Engineer: What are we starting from, and how does it sit? The target is an ANTAR domain-containing protein from Micromonosporaceae: MYGSPEQALYVLDQAADVRARADVTWRSAIRQALASKASIDQIADRAHTTVEQILAIVATPPQAPKSESPRSGGCFPRNAGRW

The starting design is a 74-residue minibinder: PSLPELAPRLVNIAREVEKAKDPDRAVREGKREVKRLIDEAAAEFPPYIAGQLYQIQEEYYIILDLIRDKKLAQ

Folding the sequences together gives this model.
């Protein structure tokens, strides 16, 4: 089956969306593991990341679920630097 | 501090507690500084943002305790 570039980009778009949602879940799972008092080193190992990255993830407010328009780049909030 | 400033300052507190010679004292002082930063930041935002900041405070208290416990086990 010969796919068109348009079909390929559509599939890529879907894959990128799945990846973005997985990233949200991944960050949430890290916070939950910390709340359960798992070792930070074990969390880093299981999450395939660094302790430094865990410290940064937790230091950032969880984003409220707002629509992110795929490809538009235009969010409601124009205040990305404040939040 | 502003939200962009808050994260690097919190991370720095954790680094300082990791380096400190006296883990119990370092955690006590670190928690005090975390609270100060969070209170200061939360005063500048509406309640729903302030609530998220207090969640960060609780999570950072857990982090500092875990760092202390790791150092004491060495």
């Amino acid at each position: 089956m010969y796919g068109s570039p348009e079909q390929a980009l559509y599939v890529l778009d879907q894959a990128a969306d799945v990846r973005a949602r997985a990233d949200v879940t991944w960050r949430s799972a890290i916070r939950q593991a910390l709340a359960s008092k798992a070792s930070i080193d074990q969390i880093a190992d299981r999450a395939h990341t660094t302790v430094e990255q865990i410290l940064a993830i937790v230091a950032t407010p969880p984003q409220a679920p707002k629509s992110e328009s795929p490809r538009s780049g235009g969010c409601f909030p124009r205040n990305a630097g404040r939040w | 501090p502003s939200l962009p400033e808050l994260a690097p300052r919190l991370v720095n507190i954790a680094r300082e507690v990791e380096k400190a010679k006296d883990p119990d004292r370092a955690v006590r002082e670190g928690k005090r500084e975390v609270k100060r930063l969070i209170d200061e930041a939360a005063a500048e935002f509406p309640p729903y943002i302030a609530g998220q900041l207090y969640q960060i405070q609780e999570e950072y208290y857990i982090i500092l305790d875990l760092i202390r416990d790791k150092k004491l086990a060495q």

Analyst: All structures and outcomes here are computed predictions, not measurements, so real binding may differ. The binder lays helices 1 and 3 against the target, around target L55, V58 and A59. Helix 3 also reaches the target loops around K37 and P61, and salt bridges form with target R31, D41 and E52.

Engineer: Binder I56, in helix 3, rests against target A59, T60 and P61. Is I56L likely to gain or lose affinity?

Analyst: It is predicted to lose a great deal, and no reliable bound arrangement emerges. Leucine is the same size but branches differently, so this spot probably depends on shape.

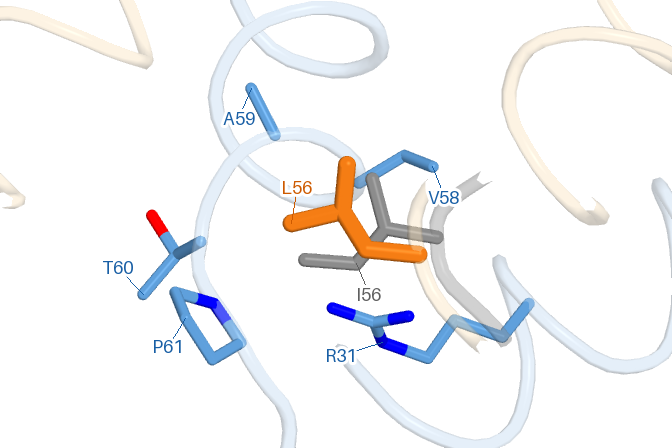
I56L near target R31, V58, A59, T60 and P61, with the old side chain gray, the new one orange and target residues blue. Throughout, dashed lines are the polar contacts of just the one model drawn; the text counts only contacts that most of the models share.

Engineer: Binder E59, in helix 3, forms a salt bridge with target R31 and touches target V58. Does binding survive E59F intact?

Analyst: Yes, predicted binding holds about level, and the mutation is not carried forward. Phenylalanine lies against both target residues, perhaps making up in packing what it loses in charge pairing.

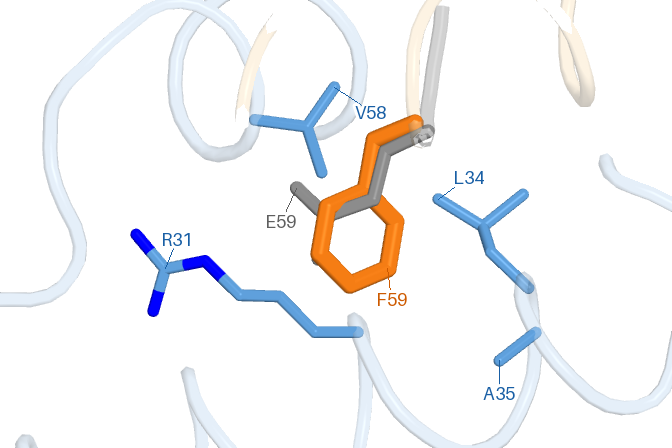
E59F with target R31, L34, A35 and V58.

Engineer: Binder K70, late in helix 3, makes a salt bridge with target D41. Is binding enhanced by K70H?

Analyst: No, it is predicted to be greatly diminished, with the binder's placement uncertain. Histidine is shorter and mostly uncharged, so it probably cannot maintain the bridge.

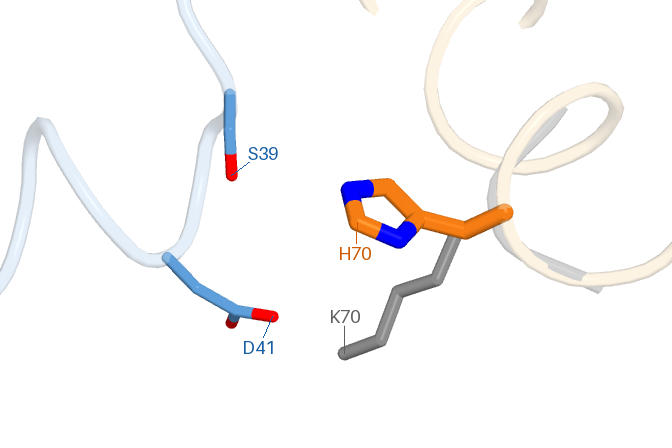
K70H laid onto the earlier design's pose, beside target S39 and D41.

Engineer: Binder A14, in helix 1, touches target L55. Would you keep A14R or drop it?

Analyst: Drop it; predicted binding suffers badly. No convincing complex forms, plausibly because a long, charged arginine cannot fit where a methyl group meets the target's leucine.

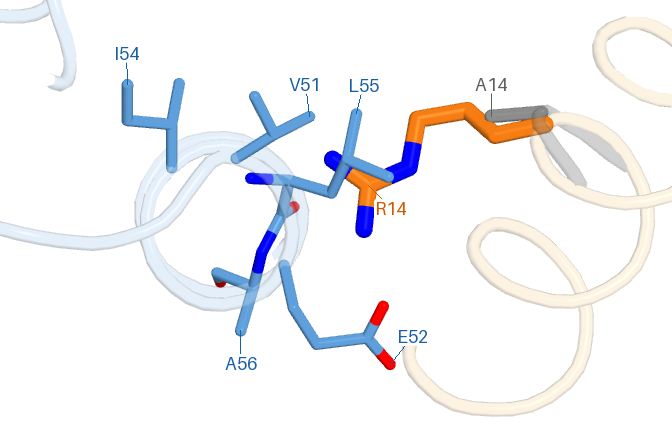
A14R overlaid on the earlier design's pose, with target V51, E52, I54, L55 and A56.

Engineer: Binder Q52, in helix 3, lies against target P61 and P62. A colleague wonders whether Q52Y binds more poorly or more strongly than the current lead. Your opinion?

Analyst: More poorly, by the prediction. The ring may be too bulky beside those prolines, but the modelled placement is too doubtful to show that.

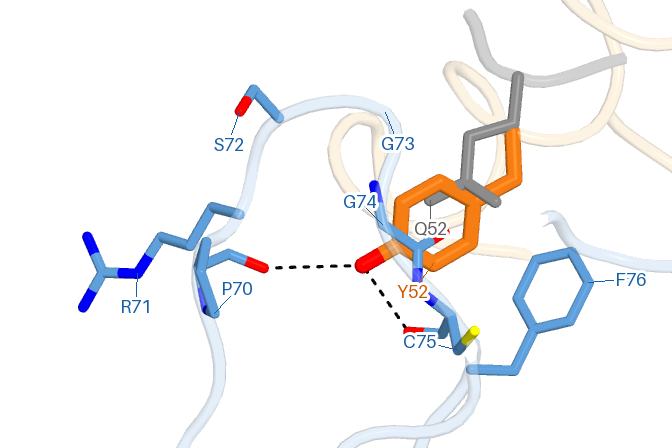
Q52Y with the target stretch from P70 to F76.

Engineer: Binder L66, in helix 3, contacts target K37 and I40. If we introduce L66Q, should we expect improvement?

Analyst: Yes, improvement is expected, and this design becomes the current lead. Glutamine hydrogen-bonds to the backbone of target A38 and I40 and touches target S39, while binder I62 gains contact with target K37. The loop's available backbone groups probably suit an amide better than a hydrocarbon.

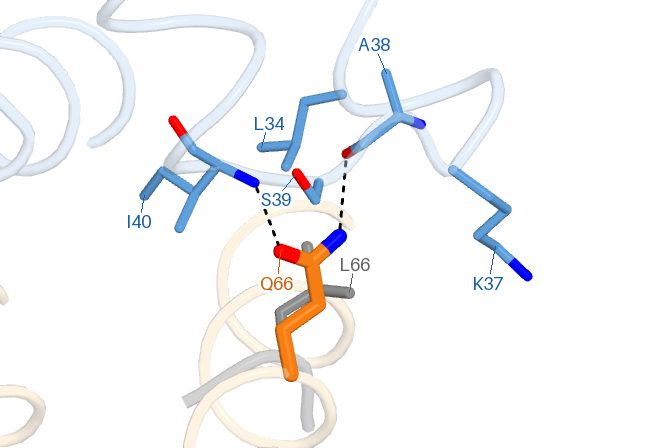
L66Q with target L34, K37, A38, S39 and I40.

Engineer: In the current lead, binder Q52 touches target P62. Is Q52V likely to gain or lose affinity?

Analyst: A loss is predicted. Valine meets target P61, P62 and F76, but binder L3, I49 and I56 lose touch with target P61, P65 and T60, respectively. With both tyrosine and valine faring worse, glutamine's slender, flexible shape may be what lets this region settle.

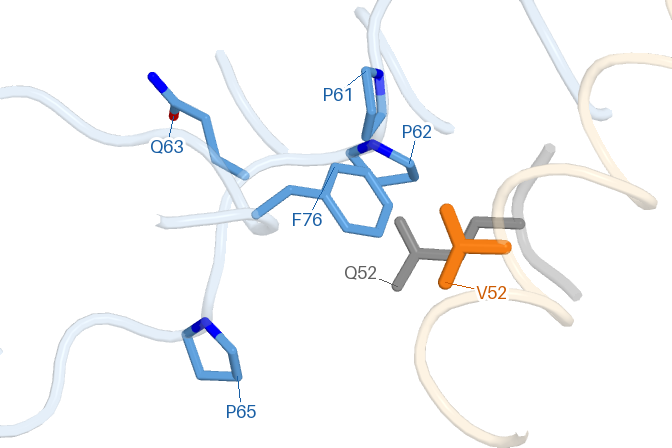
Q52V with target P61, P62, Q63, P65 and F76.

Engineer: Binder R15, in helix 1, forms a salt bridge with target E52. Does binding survive R15H intact?

Analyst: Yes, and it is predicted to improve, so R15H joins L66Q in the current lead. Histidine hydrogen-bonds to the same glutamate. A shorter side chain may hold that partner while giving up less flexibility.

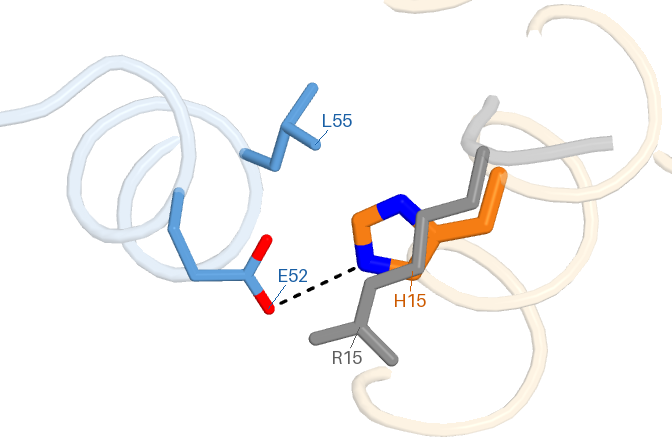
R15H with target E52 and L55.

Engineer: Binder I62, in helix 3, now sits against target L34 and K37. Is binding enhanced by I62Q?

Analyst: No, modelled binding is diminished. Glutamine keeps contact with target K37 but loses L34, suggesting that this position needs a nonpolar surface to meet the leucine.

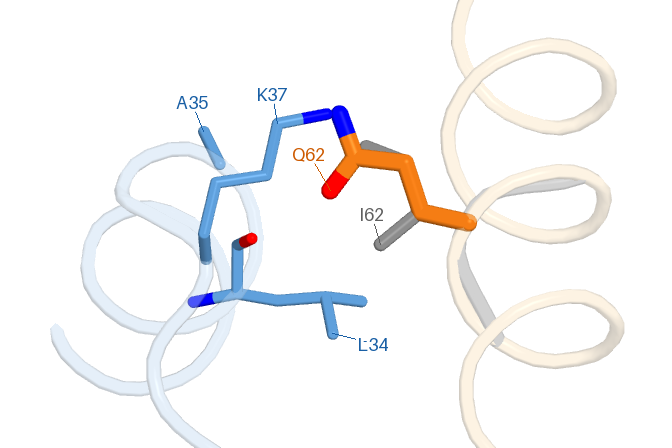
I62Q with the old binder laid onto the new pose, near target L34, A35 and K37.

Engineer: Binder I49, in helix 3, only grazes target P65. Would you keep I49V or drop it?

Analyst: Either way; predicted binding hardly shifts, so isoleucine stays. Valine makes no consistent contact with the target, and the glancing one it gives up probably matters little.

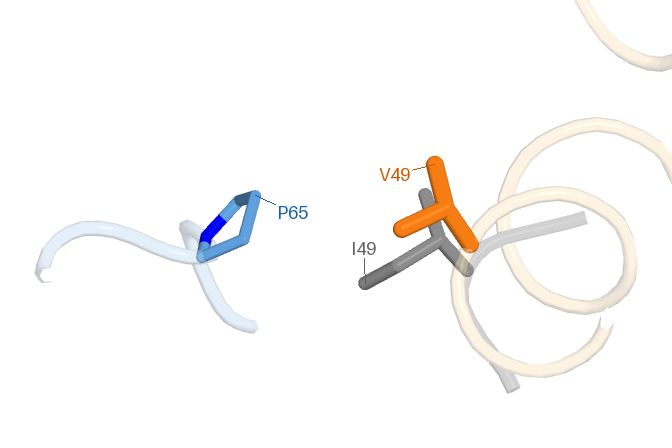
I49V with target P65.

Engineer: Binder E59 still pairs with target R31 and touches target V58. My colleague asks whether E59Y binds more poorly or more strongly than the current lead. What do you think?

Analyst: It is predicted to bind more strongly, and E59Y joins the current lead. Tyrosine lies against target R31, L34 and V58, while binder I63 trades target V58 for I40. Broader packing may help, but phenylalanine brings no gain in the starting design, so a ring alone seems insufficient. The difference could come from the hydroxyl or from the mutations now accompanying it.

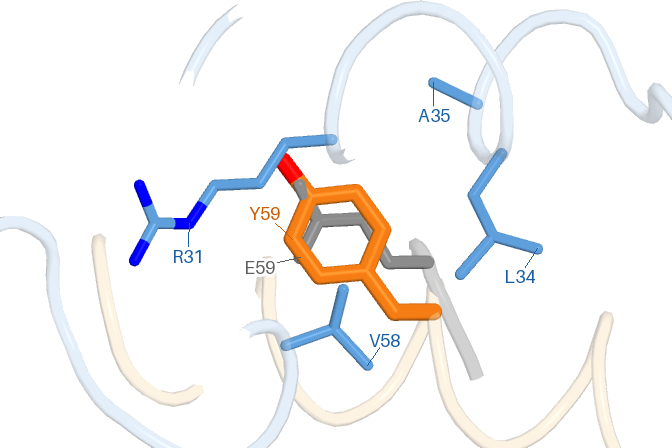
E59Y with target R31, L34, A35 and V58.

Engineer: Binder E44, in helix 2, has no regular partner on the target. If we introduce E44D, should we expect improvement?

Analyst: No, expect no meaningful change; the current lead stands. Aspartate also stays clear of the target and keeps the charge, which probably explains it.

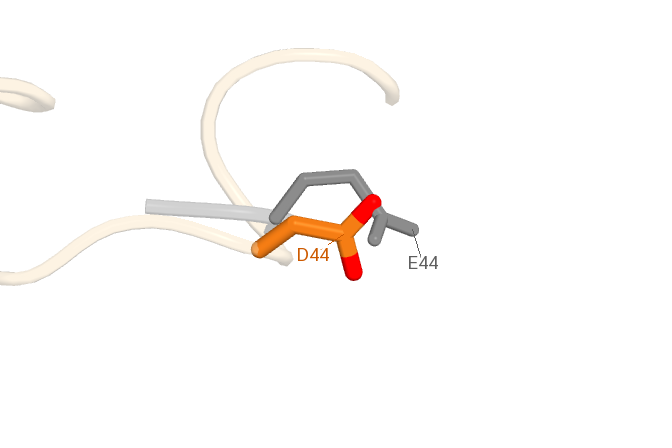
E44D, with no target residue close enough to draw.

Engineer: Binder P4, early in helix 1, makes no lasting target contact. Is P4E likely to gain or lose affinity?

Analyst: Likely neither; predicted affinity holds, and proline remains. Glutamate finds no stable partner, so its charge apparently adds little.

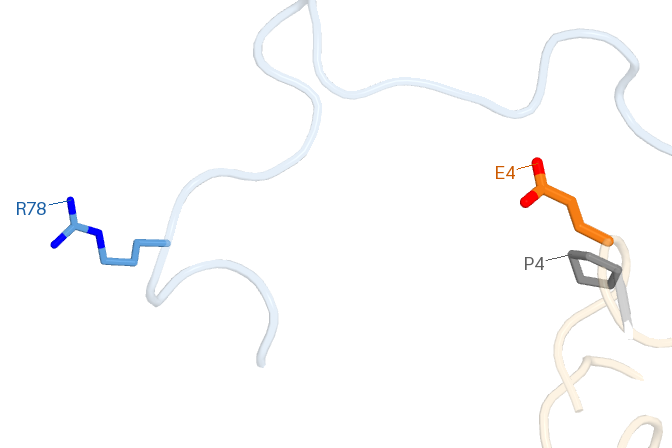
P4E with target R78.

Engineer: Binder P23, in helix 2, lies outside the interface. Does binding survive P23A intact?

Analyst: Yes, intact in the prediction, and the current lead is unchanged. Alanine does not engage the target either, and the helix seems to tolerate both residues.

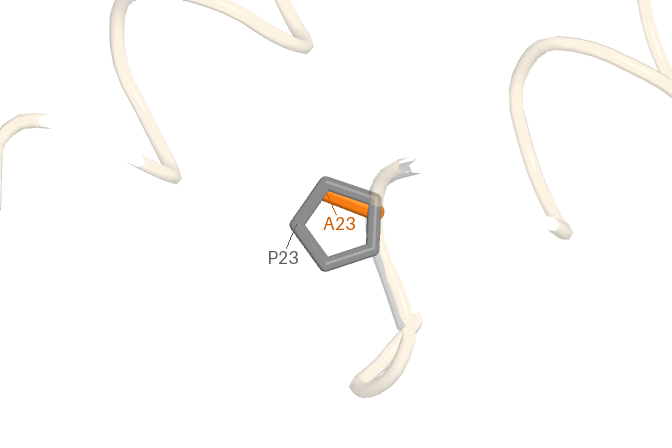
P23A, with no target residue near enough to show.

Engineer: Binder Y60, in helix 3, hydrogen-bonds to the backbone of target L55 and nestles against target L55, V58 and A59. Is binding enhanced by Y60S?

Analyst: No, predicted binding falls sharply, leaving no dependable docking position. Serine keeps a hydroxyl, but it is probably too short to reach that backbone and cannot supply the ring's packing.

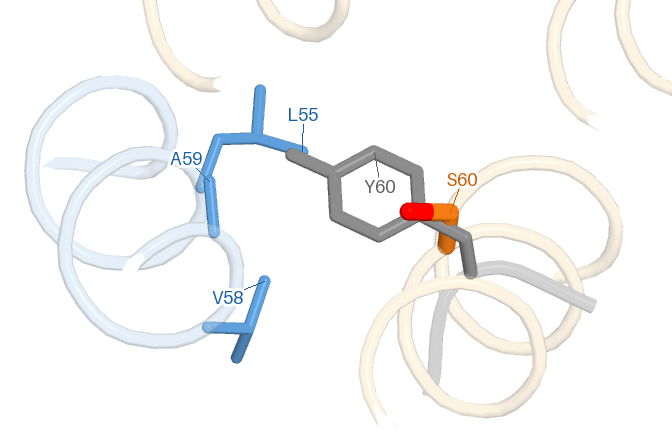
Y60S with target L55, V58 and A59.

Engineer: Binder E18, in helix 1, has no consistent contact with the target. Would you keep E18M or drop it?

Analyst: Either way; expected binding is about the same, so glutamate stays. Methionine brushes target V51 and L55, presumably too lightly to matter.

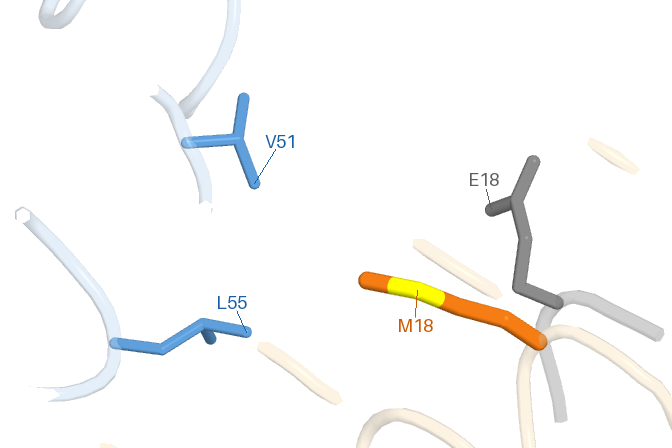
E18M with target V51 and L55.

Engineer: Which design comes out best overall?

Analyst: The one carrying R15H+E59Y+L66Q. It is predicted to bind far better than the starting design, and its interface is modelled with confidence: PSLPELAPRLVNIAHEVEKAKDPDRAVREGKREVKRLIDEAAAEFPPYIAGQLYQIQEYYYIILDQIRDKKLAQ

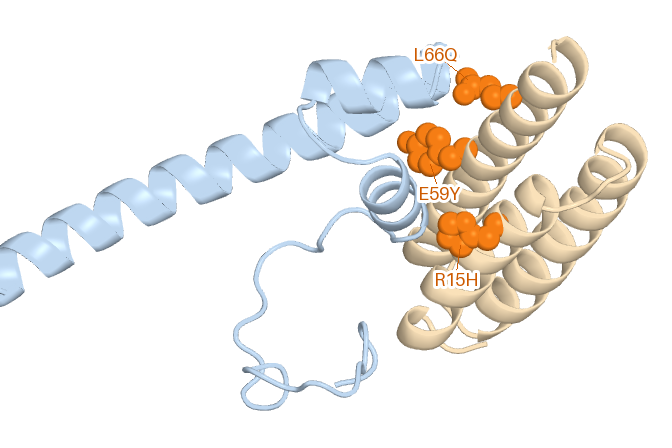
The whole final complex, with the target pale blue, the binder pale orange and side chains that differ from the start as orange spheres.

Engineer: So what does this target want from a binder?

Analyst: The predictions favor a closely fitted, largely nonpolar core. On helix 1, binder A7, L10, V11 and A14 cover target A59 and L55, and position 14 probably needs to stay small. On helix 3, they favor isoleucine at binder 56 against target A59 to P61, and tyrosine at binder 60 for both packing and a backbone hydrogen bond. Binder Y59, I62 and I63 gather around target L34, with tyrosine preferred to glutamate at 59 and a nonpolar side chain preferred at 62.

Around that core, they favor polar side chains matched to their partners: histidine at binder 15 for target E52, glutamine at binder 66 for the backbone of target A38 and I40, and lysine at binder 70 for target D41. Glutamine also suits binder 52, beside the target's prolines.

On the binder, they argue against arginine at 14, tyrosine or valine at 52, leucine at 56, serine at 60, glutamine at 62 and histidine at 70. The mutations at binder 4, 18, 23, 44 and 49, at or beyond the edge of the interface, make little predicted difference.